User: What surface does this minibinder cover on its target, a bacterial DUF86 domain-containing protein?

Target: MPDLEIIEKRIASFIEDLQNLKKYQNVTAEDIKKDKDILWILERGIYLLIQNLLDMLAHIVSADFNEKWDSYSDINEILVKHSMITEEDKMVLNQMAGFRNRLSHEYLSLDTNVLINIINNRLTDFSKFLLIIKNYCNL

Starting binder: SKEEKEAREVIKELKALVKETKAKVKELRAQGIEPTPDPMPKSEEEASKLLKKAKKVIKKLKNKKLRKEIISLMIDLLLAAYGI

A model of the two together, with the target as the first chain:
Amino acid sequence: MPDLEIIEKRIASFIEDLQNLKKYQNVTAEDIKKDKDILWILERGIYLLIQNLLDMLAHIVSADFNEKWDSYSDINEILVKHSMITEEDKMVLNQMAGFRNRLSHEYLSLDTNVLINIINNRLTDFSKFLLIIKNYCNL
Amino acid sequence: SKEEKEAREVIKELKALVKETKAKVKELRAQGIEPTPDPMPKSEEEASKLLKKAKKVIKKLKNKKLRKEIISLMIDLLLAAYGI
């Protein structure tokens, strides 16, 4: 069993961050041009969401599956192997991990339309994975 | 304890808000309106405040049963708001 207190505290932060990001649904490229602080909020918020999700999944793999891993891609492959997620879920998680890596390198090469698309169309992916963790941990 | 009293207050508030959120989603769907992940502005502000309060309580709460109940309700609230 994973350490449920660790998972629970991460879930609480994840939900708060996701709720805070919901405030920016319907954001436009023009909104971001007018207020650069929005860009920083979106980048930081999305980074933290992805990091918390992947870290919760990594904790589960380390605690319950007893397999070695070096990267989040390894974690996601192990999750498929143990039938916790589907191949389609793995593809989404790998995309998240790749995007997190781009955010952490502090390059200004990100297309703001990618951030807008995530906020407007992809927040339900995070809630889907939260449901998967909820069911796995019997929460 | 003070933390457990706060936890029980948060649980009561979360249960009420989950019920209200589910009822609103059901009402919108009955009108042929698929809810976006966008509660009413006041309801969204109340949910955000309650989730922040719940997070603070969980950080200090030692009681495993109450902590699990709060987390389950926080998840239920989020999923209800997404119509899940």

Reply: Binder helices 2 and 3 lie across a mostly helical face, where the target's nonpolar I11, A12, I15, L18 and L130 are bordered by charged residues such as E8, E16, K22 and K134. All structures and binding changes here are computed, not measured.

User: With the start as the working design, what does I75V do?

Reply: It is predicted to weaken binding. On binder helix 3, isoleucine touches target I11, L130 and K134. The shorter valine misses I11, suggesting that reach matters here.

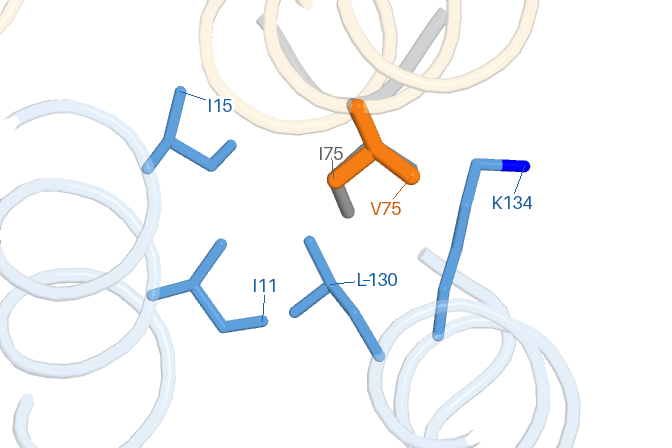
I75V beside target I11, L130 and K134, with the old side chain gray, the new one orange and target residues blue. These views use one predicted model apiece and draw its polar contacts as dashes; the text counts only contacts that most of the models share.

User: And I71N?

Reply: Computed binding goes down sharply. I71, on binder helix 3, rests against target E8, I11 and A12. With asparagine the model finds no reliable placement for the binder, perhaps because a polar amide suits this largely nonpolar spot poorly.

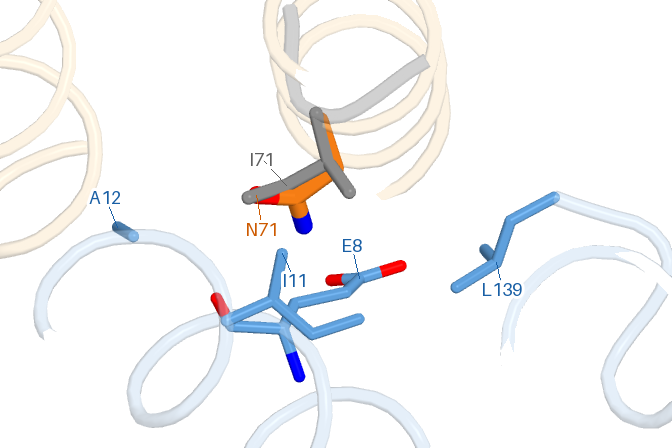
I71N laid onto the earlier design's pose, near target E8, I11 and A12.

User: What about L78V?

Reply: This design outperforms the start in silico and becomes the working design. The helix 3 side chain trades target L18 for I15, while binder E44 gains a salt bridge to target K22. Valine may let the helices settle differently.

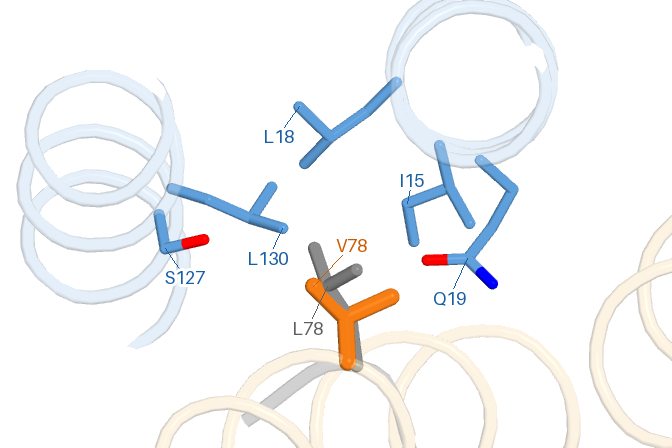
L78V among target I15, L18 and L130.

User: How does L51K fare?

Reply: It is less likely to bind, by the model. Lysine keeps this helix 2 position's contacts with target I15 and Q19 and adds a hydrogen bond to Q19. Burying a charge beside I15 probably costs more than that bond returns.

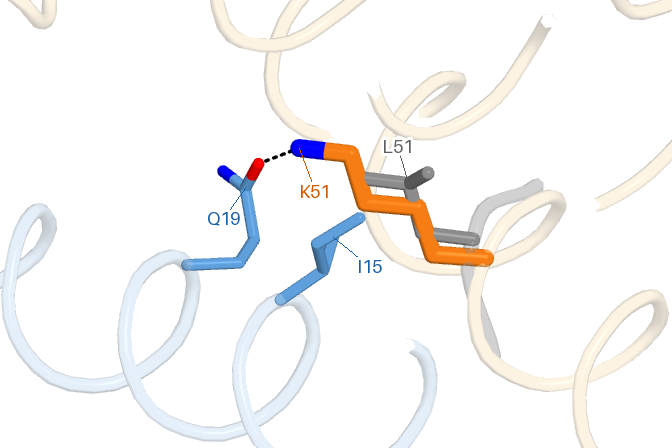
L51K next to target I15 and Q19.

User: What happens with I75N?

Reply: It underperforms badly in silico. No dependable complex emerges, so new contacts are unknown. Isoleucine's fit against target I11, L130 and K134 appears to need a hydrophobic side chain.

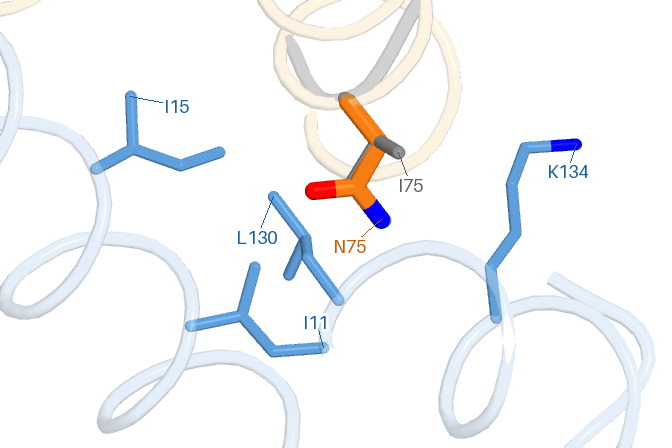
I75N overlaid on the earlier design's pose, with target I11, L130 and K134.

User: And D76E?

Reply: Computed binding is about level, so aspartate stays on helix 3. Glutamate keeps the charge but loses the salt bridge to target K134, suggesting that this pairing contributes little.

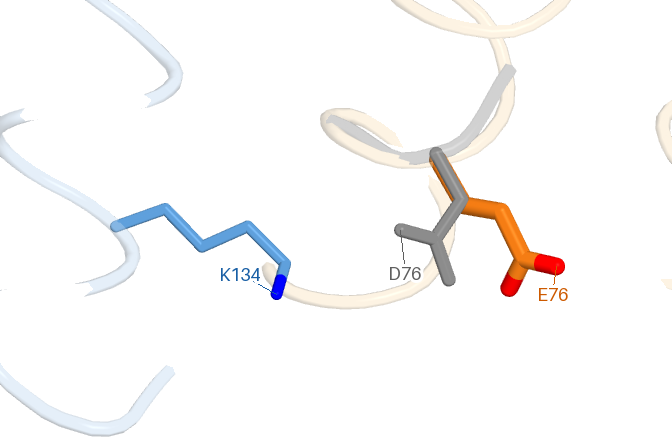
D76E near target K134.

User: What does I58F do?

Reply: It is predicted to strengthen binding and joins the working design. Isoleucine, on binder helix 2, has no consistent target contact, whereas the ring lies against target E8, K9 and A12, plausibly filling unused space. Binder K64 also gains a salt bridge to target E5.

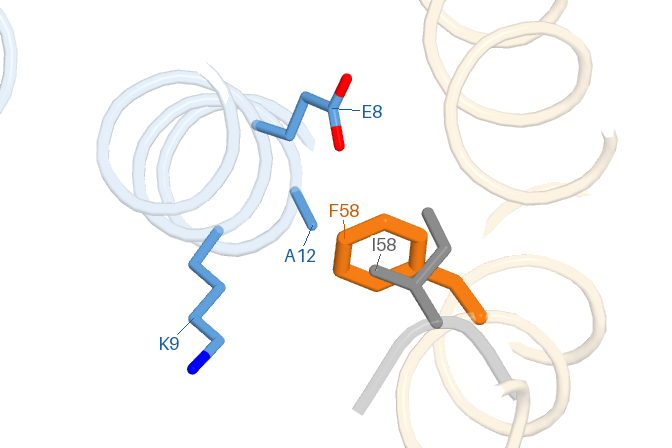
I58F beside target E8, K9 and A12.

User: How about K68A+S72T+L79D?

Reply: Computed binding goes down. Along helix 3, alanine gives up lysine's hydrogen bond to the target's N138 backbone and its contact with L139, which threonine now meets more fully than serine does. Aspartate loses target S127 and puts a charge against nonpolar L131. No single mutation can be blamed.

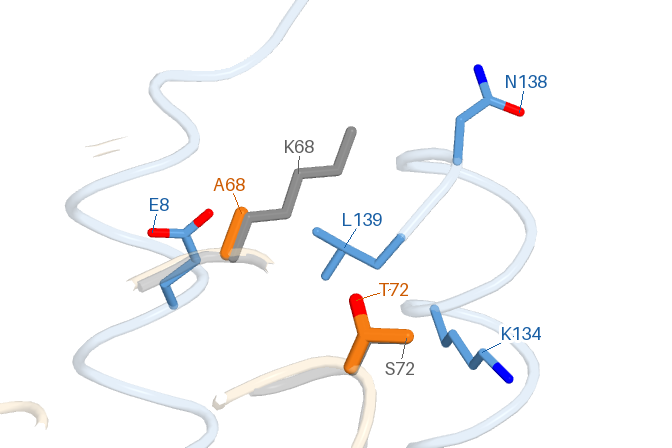
K68A+S72T with target E8, N138 and L139.

User: And F58W?

Reply: It ties with the working design in silico, so phenylalanine stays. Both rings cover target E8, K9 and A12, and the extra bulk seems to add little.

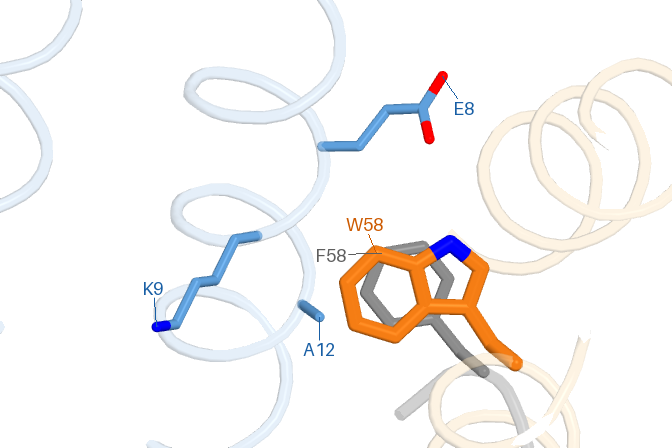
F58W against target E8, K9 and A12.

User: What about P39V+F58W+Y82Q?

Reply: This design is more likely to bind, by the model, and all three mutations carry forward. Valine drops the binder loop's proline contact with target N26, and tryptophan keeps the ring contacts. On helix 3, glutamine leaves target K22, retains T124 and hydrogen-bonds to S127. Since F58W alone is neutral, the gain may involve either other mutation or the combination.

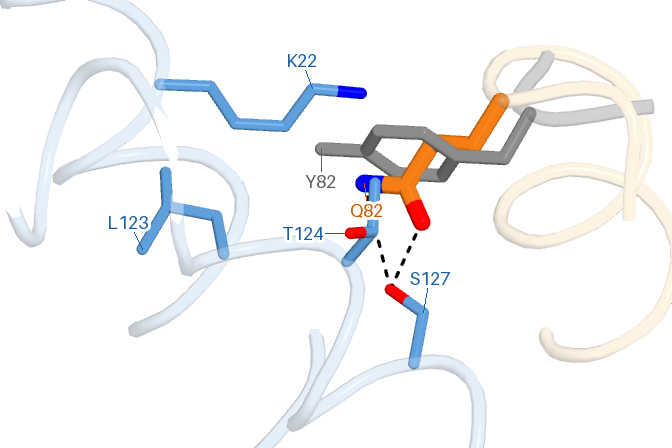
Y82Q among target K22, T124 and S127.

User: How does V78W do?

Reply: Predicted binding hardly changes, and valine stays. Tryptophan exchanges target I15 for L18, Q19, K22 and a hydrogen bond to S127. Losses elsewhere, including the binder loop's contacts with target Q25 and N26, may offset this.

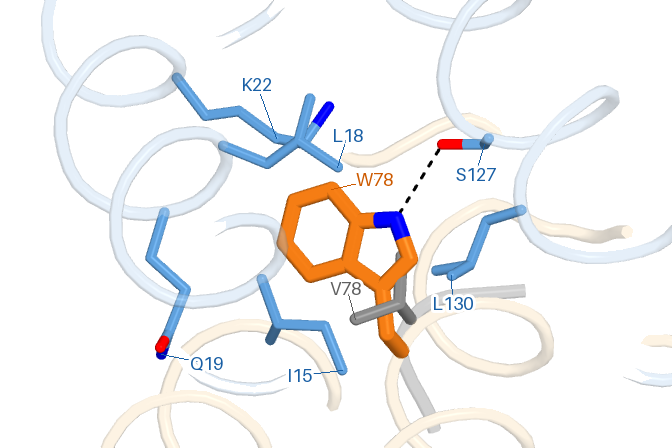
V78W with target I15, L18, Q19, K22 and S127.

User: And M74N+L79I+I84D?

Reply: The combination underperforms in silico. On helix 3, asparagine only grazes methionine's partner, target I15, and isoleucine keeps target S127 but loses L131. At the binder's tail, aspartate leaves target S127. Reduced hydrophobic contact is a plausible shared cause.

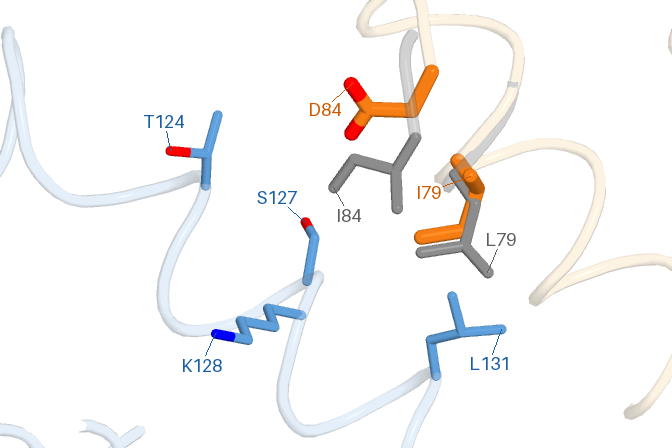
L79I+I84D near target S127 and L131.

User: What does M74W do?

Reply: It is predicted to weaken binding. Tryptophan keeps target I15 and adds A12, but binder L51 and K55 lose their respective contacts with those residues. The large ring may crowd its neighbours away.

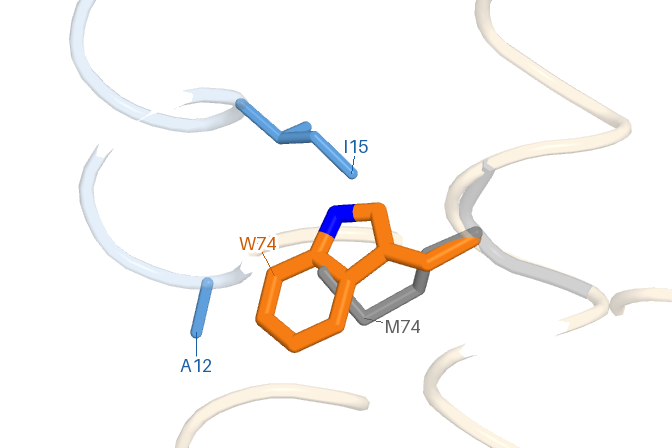
M74W beside target A12 and I15.

User: How about R67E+I75L+V78S?

Reply: Computed binding falls with these helix 3 mutations. Where arginine brushes target E8, glutamate brings a like charge close. Leucine adds target I15 and L139 to isoleucine's contacts, and serine replaces valine against I15. Repulsion and a poorly placed hydroxyl could both contribute, but neither is isolated.

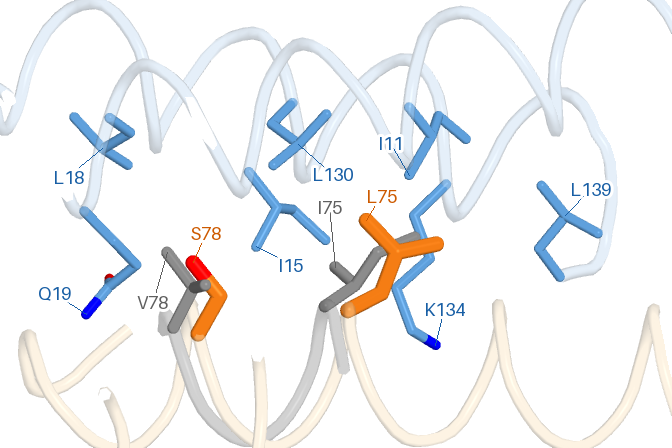
I75L+V78S among target I11, I15, L130 and L139.

User: And K68E?

Reply: The model rates it about as likely to bind, so lysine stays. Glutamate loses target N138 and L139 and approaches the negative E8. These contacts do not explain the tolerance.

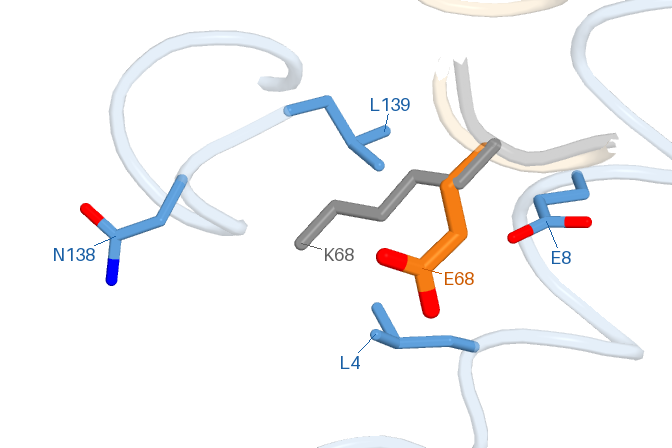
K68E with target E8, N138 and L139.

User: What happens with I71K?

Reply: It is far less likely to bind, by the model. Lysine still touches target E8 and I11 but loses A12, as do binder K55 and W58. As with asparagine, a polar group seems to disrupt a site suited to hydrocarbon.

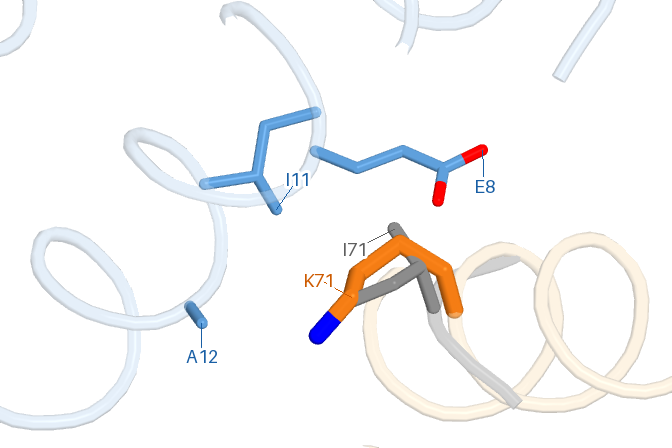
I71K beside target E8, I11 and A12.

User: What about E44K+D76Q+L79Q?

Reply: This design underperforms in silico. On helix 2, lysine swaps a salt bridge with target K22 for hydrogen bonds to that residue's backbone and to Q25. Binder Q76 lacks the salt bridge to target K134, and Q79 keeps target L131 but loses S127. Their separate effects are unresolved.

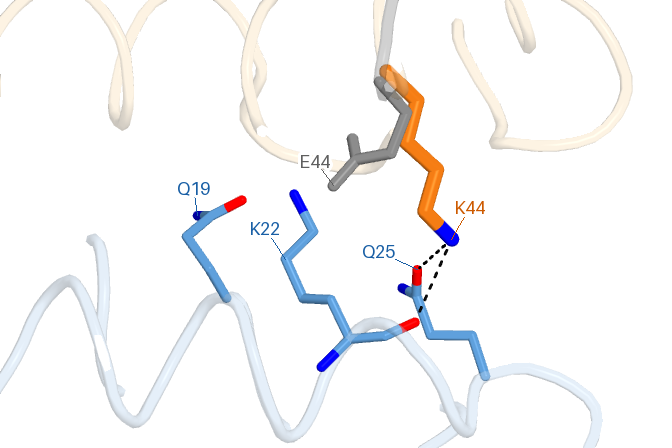
E44K near target K22 and Q25.

User: And P37V+K68H+Q82E?

Reply: Computed binding holds roughly steady, and none is kept. In the loop, valine touches target Q25 as proline does. Histidine exchanges target N138 and L139 for a hydrogen bond to E8, while glutamate keeps the bond to target S127 and adds a salt bridge to K22. These sites seem to accept alternative pairings.

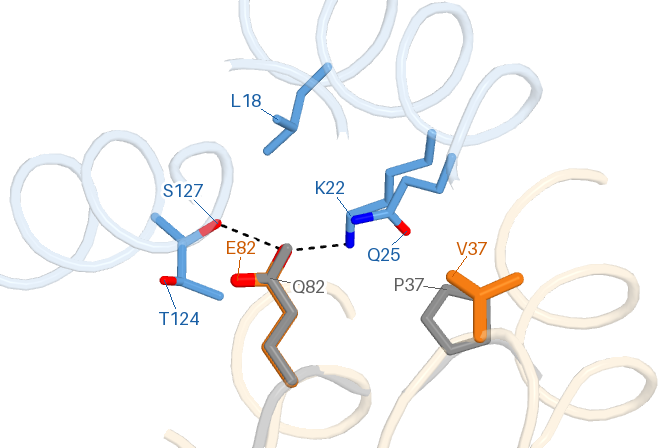
P37V+Q82E with target K22, Q25 and S127.

User: How does K64Q fare?

Reply: Predicted binding is essentially unchanged, so lysine stays on helix 3. Glutamine loses the salt bridge to target E5, which may be worth little when water competes for both charges.

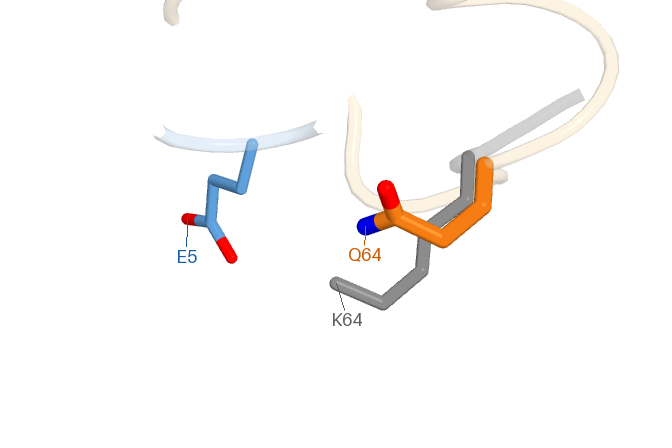
K64Q near target E5.

User: Which design ranks highest overall?

Reply: The working design, with P39V+I58W+L78V+Y82Q relative to the start, far outperforms the starting binder in silico, and its interface is confidently predicted.

Its sequence: SKEEKEAREVIKELKALVKETKAKVKELRAQGIEPTPDVMPKSEEEASKLLKKAKKVWKKLKNKKLRKEIISLMIDLVLAAQGI

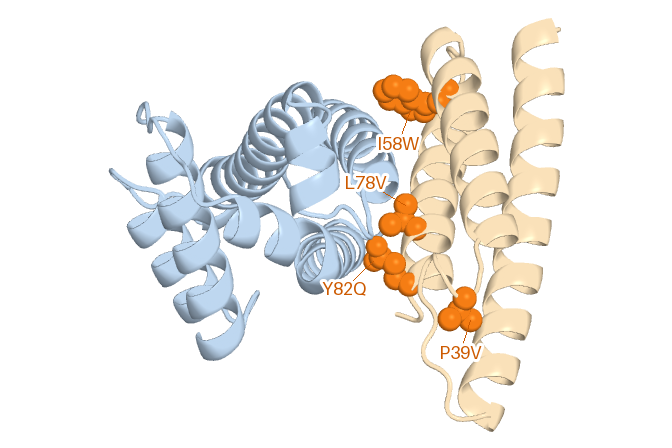
The whole final complex, with the target pale blue, the binder pale orange and side chains that differ from the start as orange spheres.

User: What does this target want from a binder?

Reply: The predictions favor a hydrophobic centre: isoleucines at binder 71 and 75 against target I11, A12 and L130, with binder L51 and M74 over target I15. They also favor an aromatic ring at binder 58, across target E8, K9 and A12. At binder 78, valine ranks above leucine and level with tryptophan, so size alone is no guide. Support for binder V39, L79 and Q82 comes only from combined mutations.

Polar contacts from binder 64, 68 and 76 look replaceable. The predictions argue against polar or charged side chains in the hydrophobic centre, a shorter one at 75 and a bulky ring at 74.